The target was a deazaflavin-dependent oxidoreductase of the nitroreductase family, from Fodinicola feengrottensis.

Target sequence: MTSARTTARSRVDPFKGAPLVLVHHVGAKSGKERIAPLAYDIDGDNVIIIASKGGTPENPAWFHNLVANPDTKIELGPDVIEVTAEPLTEGEERARLYQQMADKMPNFHEYQKNTDRLIPVVVLHRK

The starting design was a 69-residue helical minibinder: MFENLDEEDIQNMRDAVFQMFEIMEASLEVEMEENGFSEEEKEIVFSKIDDVKKVVSKFFDKLLEEVRQ

In silico complex, binder last:
Amino acid sequence: MTSARTTARSRVDPFKGAPLVLVHHVGAKSGKERIAPLAYDIDGDNVIIIASKGGTPENPAWFHNLVANPDTKIELGPDVIEVTAEPLTEGEERARLYQQMADKMPNFHEYQKNTDRLIPVVVLHRK
Amino acid sequence: MFENLDEEDIQNMRDAVFQMFEIMEASLEVEMEENGFSEEEKEIVFSKIDDVKKVVSKFFDKLLEEVRQ
């Protein structure tokens, strides 16, 4: 019945409201298995991640690694889920999914404004 | 210890750190808005985060220079 509730003064938890997924990816040159902590969105049954790298001119290494080895696994809380990564580098679906995520997490609007590259969206299809 | 890390290892560490900054920035903007922070207060917080990101970036630049010799 009674739950412990923190009634302390307003505490801003810098990670509360941002969903976190752990994406496994394999180094395209090294073959090393690596894990990227990423913000994500959901679209239907699919997990959505964005290769923003803070709006810098280059895509992050995990993006290139997922292109090279798209069958991988992710960790969503306690769940380990096998997925196939589909990169979207252009087009209306990329734009729709980017906008959807940026509407929830406005920092992604700023990343897009800060770079000339079209930031890829990756759709993680559950197997 | 760093002598066993190659350039790819350090680049992946950098990517991971900056992905965590992105996650934190996403959460902070939403939480600060819900807690009634002004745009000025939010700008102060994000400016300080940007300062930290610059220091971290320089740290990784130095590590990459050492590995590349």

The site took in target strands around Arg34 to Ala39, loops carrying Phe15, Ser30 and Ser52 to Gly54, and helical stretches at Ala61 to Trp62 and Pro106 to Asn114. The binder's first helix lay across it. All structures and outcomes here were computed predictions, and nothing was measured in an assay. Each round made substitutions in the reference, meaning the best design up to that point.

Round 1 introduced N12Y, I23F and S57D, and the predicted verdict was a greatly improved binder. In the first helix, binder Tyr12 kept asparagine's contact with target Arg34, reached His25 and hydrogen-bonded to the Ile35 backbone. Binder Phe23 still lay against target Pro37, Leu38 and Ala39, trading Phe15 for Leu20. On the second helix, Asp57 met target Thr56, where serine had made no lasting contact. The larger rings plausibly covered the strands better, although the pose moved and the credit could not be divided. All three were carried forward.

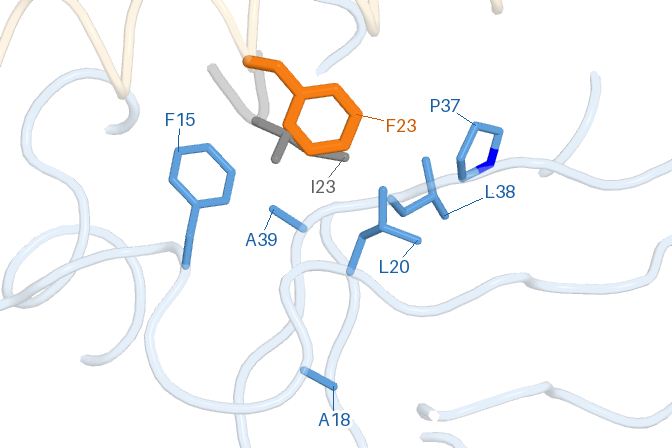
I23F is shown among target Phe15, Leu20 and Pro37 to Ala39, with the old side chain gray, the new one orange and target residues blue. Dashes in these pictures mark polar contacts in a single prediction; only those that persist from model to model count as bonds in the text.

In round 2, E25A, A26L and E33R lowered predicted affinity relative to the reference. Binder Leu26 reached further than alanine, touching target Gly17, Ala18 and Phe108, while Arg33 only grazed target Pro106. However, Ala25 lost glutamate's hydrogen bond to target Tyr111, the binder shifted, and its Glu22 left the target Lys53 backbone. The added packing apparently did not repay these polar losses.

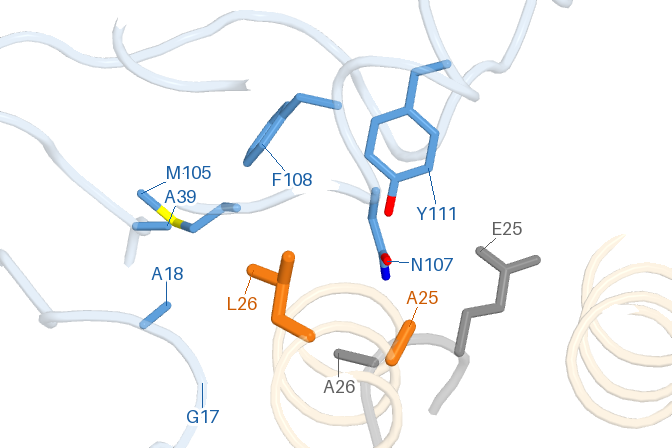
A26L and E25A are shown near target Ala18, Met105, Asn107, Phe108 and Tyr111.

With E22D, E25V and E43Q in round 3, binding was expected to be far poorer. No reliable complex emerged, so only the old contacts offered clues. Binder Glu22 had hydrogen-bonded to target Ser52 and the backbone of Lys53 and Gly54, and binder Glu25 to target Tyr111. Aspartate has less reach and valine's side chain cannot hydrogen-bond, which may have outweighed removing Glu43's charge from beside target Glu110.

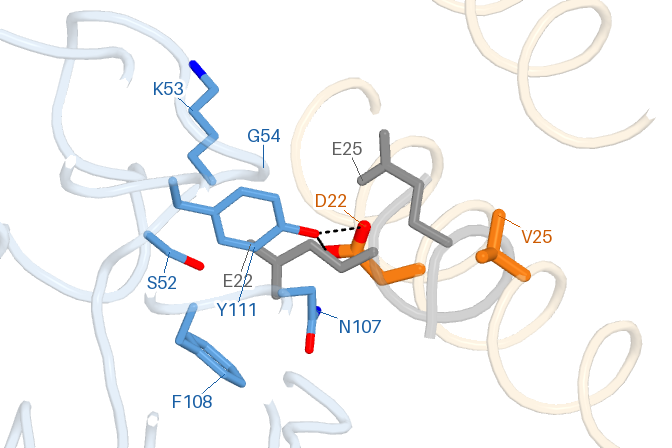
E22D and E25V are shown with target Ser52 to Gly54 and Tyr111.

Round 4, with E8L, F23V and E43R, gave a large loss in computed affinity. Binder Glu8 had hydrogen-bonded to the target loop from Ala28 to Ser30, whereas leucine held no contact there. Val23 stayed in the hydrophobic patch but missed target Pro37, and Arg43 found no partner. Losing a polar anchor while shrinking a nonpolar one probably contributed to the altered pose.

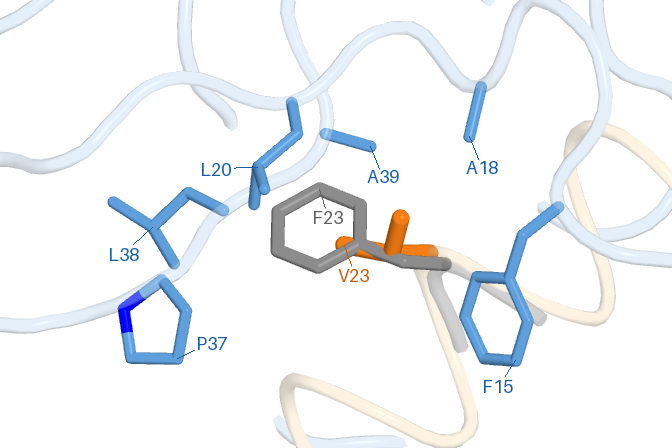
F23V is shown near target Phe15, Leu20 and Pro37 to Ala39, with the old binder laid onto the new pose.

Round 5 tried E22N, F23Y and E25Q, and the reference was predicted to be the better binder by far. The variant could not be placed with confidence. Amides removed the charges facing target Ser52 and Tyr111, and tyrosine added a hydroxyl to a ring that had occupied nonpolar surroundings. Any of these could have been costly.

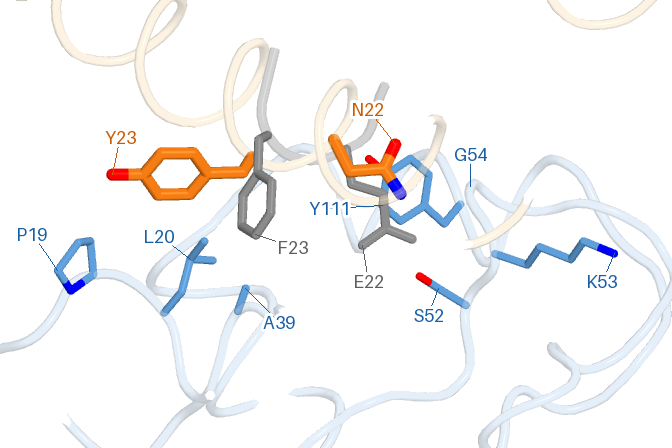
E22N and F23Y are shown with target Leu20, Ala39, Ser52 to Gly54 and Tyr111.

In round 6, the D6S, E22N and E33S variant seemed, in the model, to bind far less strongly. Again there was no dependable pose. Binder Glu33 had lacked a stable partner, so suspicion fell on Asp6, which had paired with target Lys32, and on Glu22, whose shorter, neutral replacement might not have held the Ser52 loop.

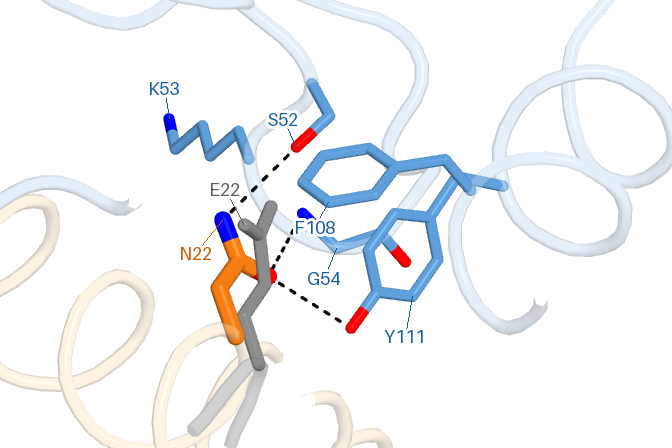
E22N is shown beside target Ser52 to Gly54, Phe108 and Tyr111.

For round 7, combining E8D, D50K and K53H, the prediction was an improved binder. Binder Asp8 gave up glutamate's backbone hydrogen bonds but kept target Ser30 and formed a salt bridge with Arg34. On the second helix, Lys50 rested against target Asn114 where aspartate had hydrogen-bonded, and His53 preserved lysine's contacts with target Gly54. Binder Phe46 also settled against target Asn107 and Glu110. The salt bridge and extra packing may both have helped, and this variant became the reference.

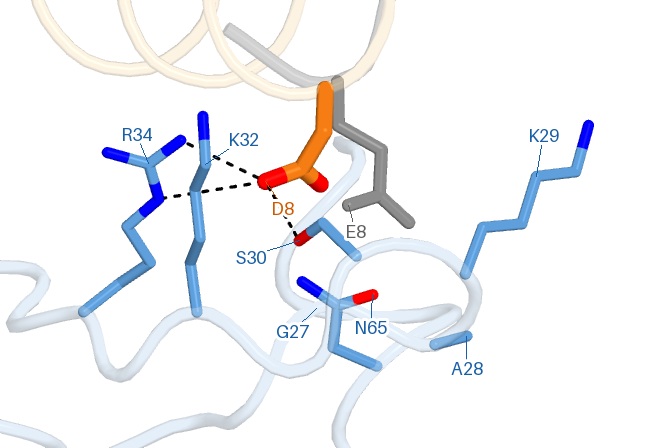
E8D is shown with target Gly27 to Ser30, Lys32 and Arg34.

Against that baseline, round 8's E22D, E29D and K50N reduced modelled affinity. Binder Asp29 and Asn50 kept their respective target partners, Pro106 and Asn114. Asp22 bonded to target Ser52 and Tyr111, but no longer to the Lys53 and Gly54 backbone. This suggested that glutamate's extra methylene mattered even with the charge preserved.

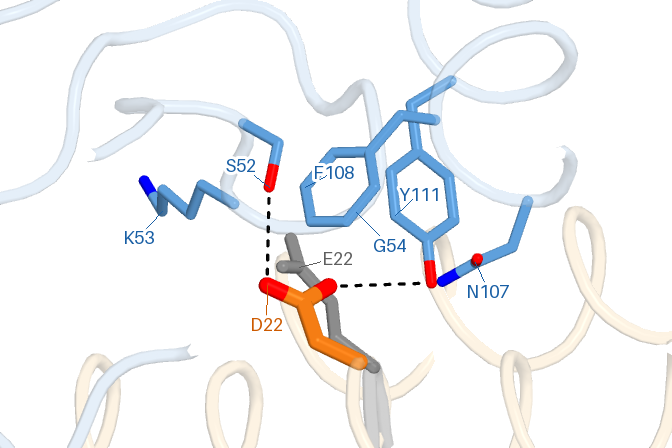
E22D is shown with target Ser52 to Gly54, Asn107 and Tyr111.

Once F23R, E25K and F46M were made in round 9, predicted binding was much poorer. No credible arrangement was found. Arginine brought a charge to the position facing target Leu20 and Leu38, a likely penalty. Lysine also reversed the charge facing target Tyr111, and methionine replaced the ring lying on target Asn107 and Glu110.

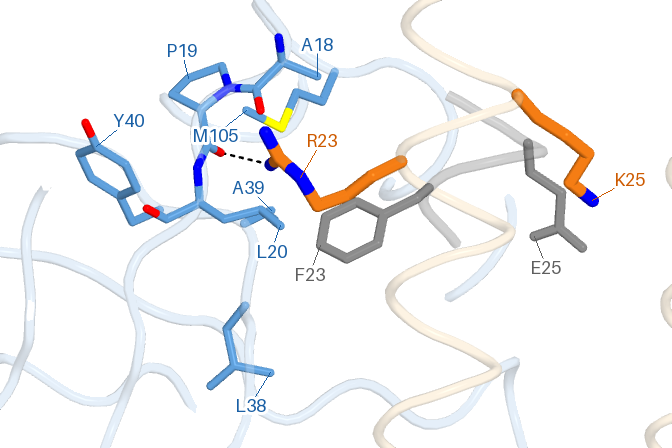
F23R and E25K are shown near target Leu20, Leu38, Ala39 and Met105.

Round 10, with F21L, S27D and E29Y, produced a gain in predicted affinity. Binder position 21 still had no lasting target contact, Asp27 brushed target Lys16 instead of Phe15, and Tyr29 lay on target Pro106 as glutamate had. Aromatic rings often pack well on proline, but the contacts did not clearly explain the gain. The three substitutions joined the reference.

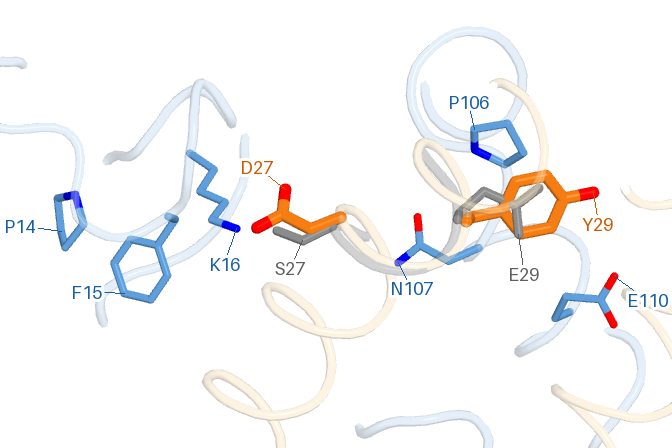
E29Y and S27D are shown with target Phe15, Lys16 and Pro106.

Between the reference and round 11's E22D, Y29D and E43Q variant, the prediction strongly favored the reference. Binder Gln43 gained a hydrogen bond to target Glu110, but Asp22 again missed the target's Lys53 and Gly54 backbone, and Asp29 offered target Pro106 less surface than tyrosine. Losing the ring might explain why the drop exceeded that of round 8.

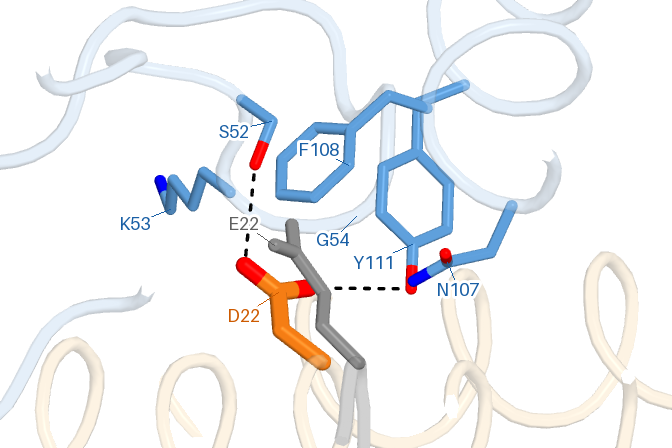
E22D is shown among target Ser52 to Gly54, Phe108 and Tyr111.

Round 12's Q19I, F46K and D61N variant was predicted to bind about as strongly as the reference, which was retained. Binder Ile19 kept target Pro37 and Leu38 and added Ala36. Lys46 lost the ring's contact with target Asn107 but formed a salt bridge with Glu110, while position 61 stayed uninvolved. These changes were either individually tolerated or offset one another.

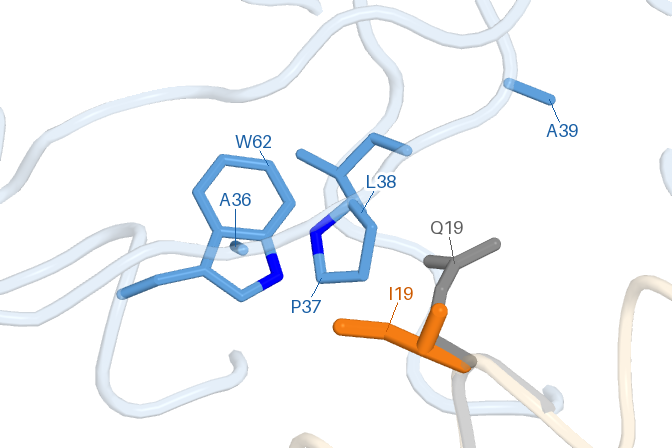
Q19I is shown with target Ala36 to Ala39 and Trp62.

Round 13 brought D9Y, R14A and F46Y, and the computed verdict was an impaired binder. Binder Tyr9 forfeited aspartate's salt bridges to target Lys32 and Arg34. Ala14 removed a like charge beside target Lys53 but also most of the packing there, and Tyr46 touched only target Glu110. Binder Asp6 and Asp57 lost their salt bridges too, so weakened charge pairing was a reasonable explanation.

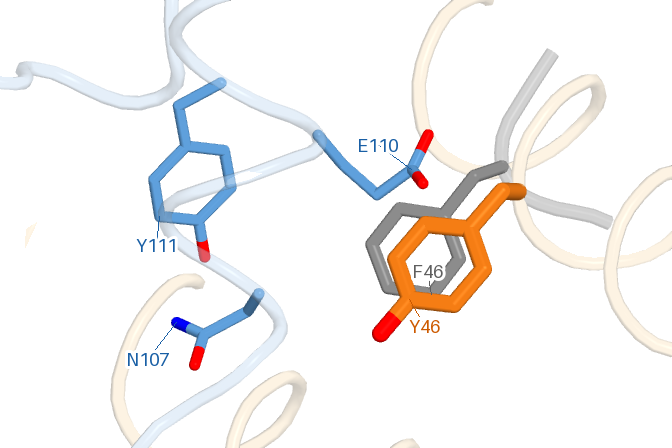
F46Y is shown with target Asn107, Glu110 and Tyr111.

In round 14, D8S, E22F and Y29M took expected affinity below the baseline. Binder Ser8 hydrogen-bonded to target Ser30 and Arg34 but could not form a salt bridge, and Met29 touched target Pro106 and Asn107. Phe22 nestled against target Ala39, Phe108 and Tyr111, abandoning Ser52 to Gly54. Nonpolar bulk appeared a poor exchange for those hydrogen bonds.

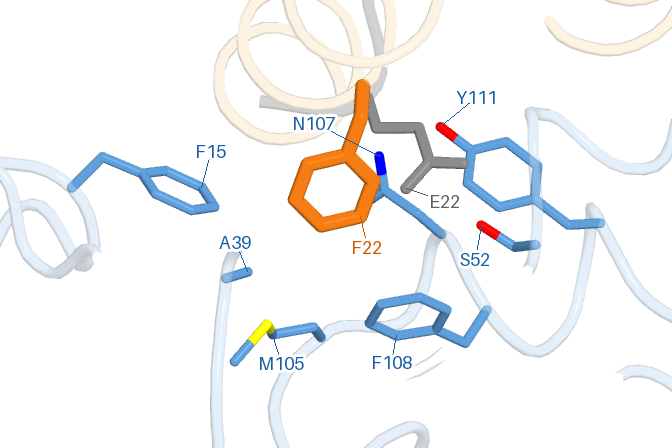
E22F is shown with target Ala39, Ser52, Asn107, Phe108 and Tyr111.

With D6S, E7S and D15N in round 15, modelled binding was far poorer. Binder Ser6 exchanged a salt bridge with target Lys32 for a hydrogen bond to Arg34, and position 7 lost a marginal contact with target Lys29. Asn15 still touched target Trp62 but lacked aspartate's hydrogen bonds to the Ala61 and Trp62 backbone. Exposed backbone amides at the start of a helix favor a carboxylate, which could explain why a similar shape did not suffice.

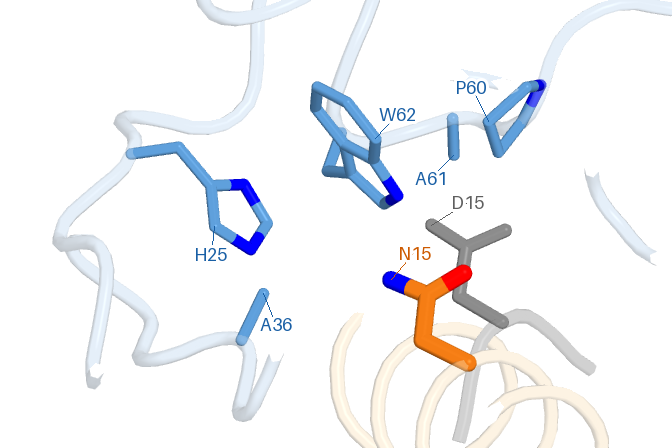
D15N is shown with target Pro60, Ala61 and Trp62.

Round 16, with D15V, E43Q and D57Q, showed a large loss in predicted affinity. Binder Val15 packed against target Ala36, Pro37 and Trp62 without the backbone hydrogen bonds, and Gln57 lost aspartate's salt bridge to target Lys53. Gln43 bonded to target Glu110, but the pose shifted and binder Asp8 left target Ser30. Removing the acidic anchors probably loosened the helices' placement.

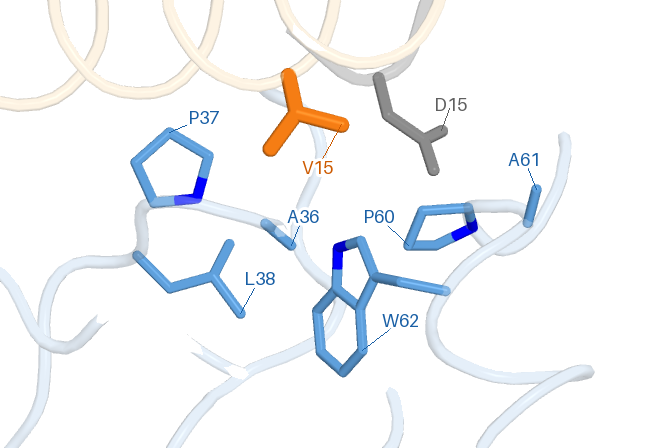
D15V is shown with target Ala36 to Leu38 and Pro60 to Trp62.

The best design overall came from round 10 and combined the substitutions of rounds 1, 7 and 10. It had a confidently modelled interface and was predicted to bind far better than the start.

Final sequence: MFENLDEDDIQYMRDAVFQMLEFMEADLYVEMEENGFSEEEKEIVFSKIKDVHKVVDKFFDKLLEEVRQ

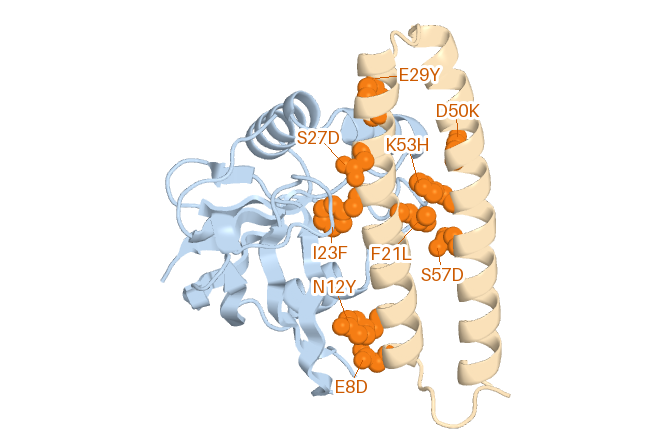
The whole final complex is shown with the target pale blue, the binder pale orange and side chains differing from the start as orange spheres.

Since substitutions always came in groups, the lessons for individual positions remained inferences. The predictions favored acidic anchors along the binder's first helix: Glu22 reaching the target's Ser52 to Gly54 loop, Asp15 at the Ala61 and Trp62 backbone, Glu25 at Tyr111, and aspartates at 6, 8 and 9 facing Lys32 and Arg34. They also favored aromatic rings, with binder Phe23 in the patch around target Leu20 and Leu38, Tyr12 against Arg34 and, less certainly, Tyr29 on Pro106. On the second helix, Asp57 paired usefully with target Lys53, while position 46 seemed to accept either phenylalanine or lysine beside target Glu110. The changes to avoid were shortening or neutralizing Glu22, removing the charge of Asp15, putting a smaller or more polar side chain at 23, and trading the acidic anchors for hydrophobic bulk.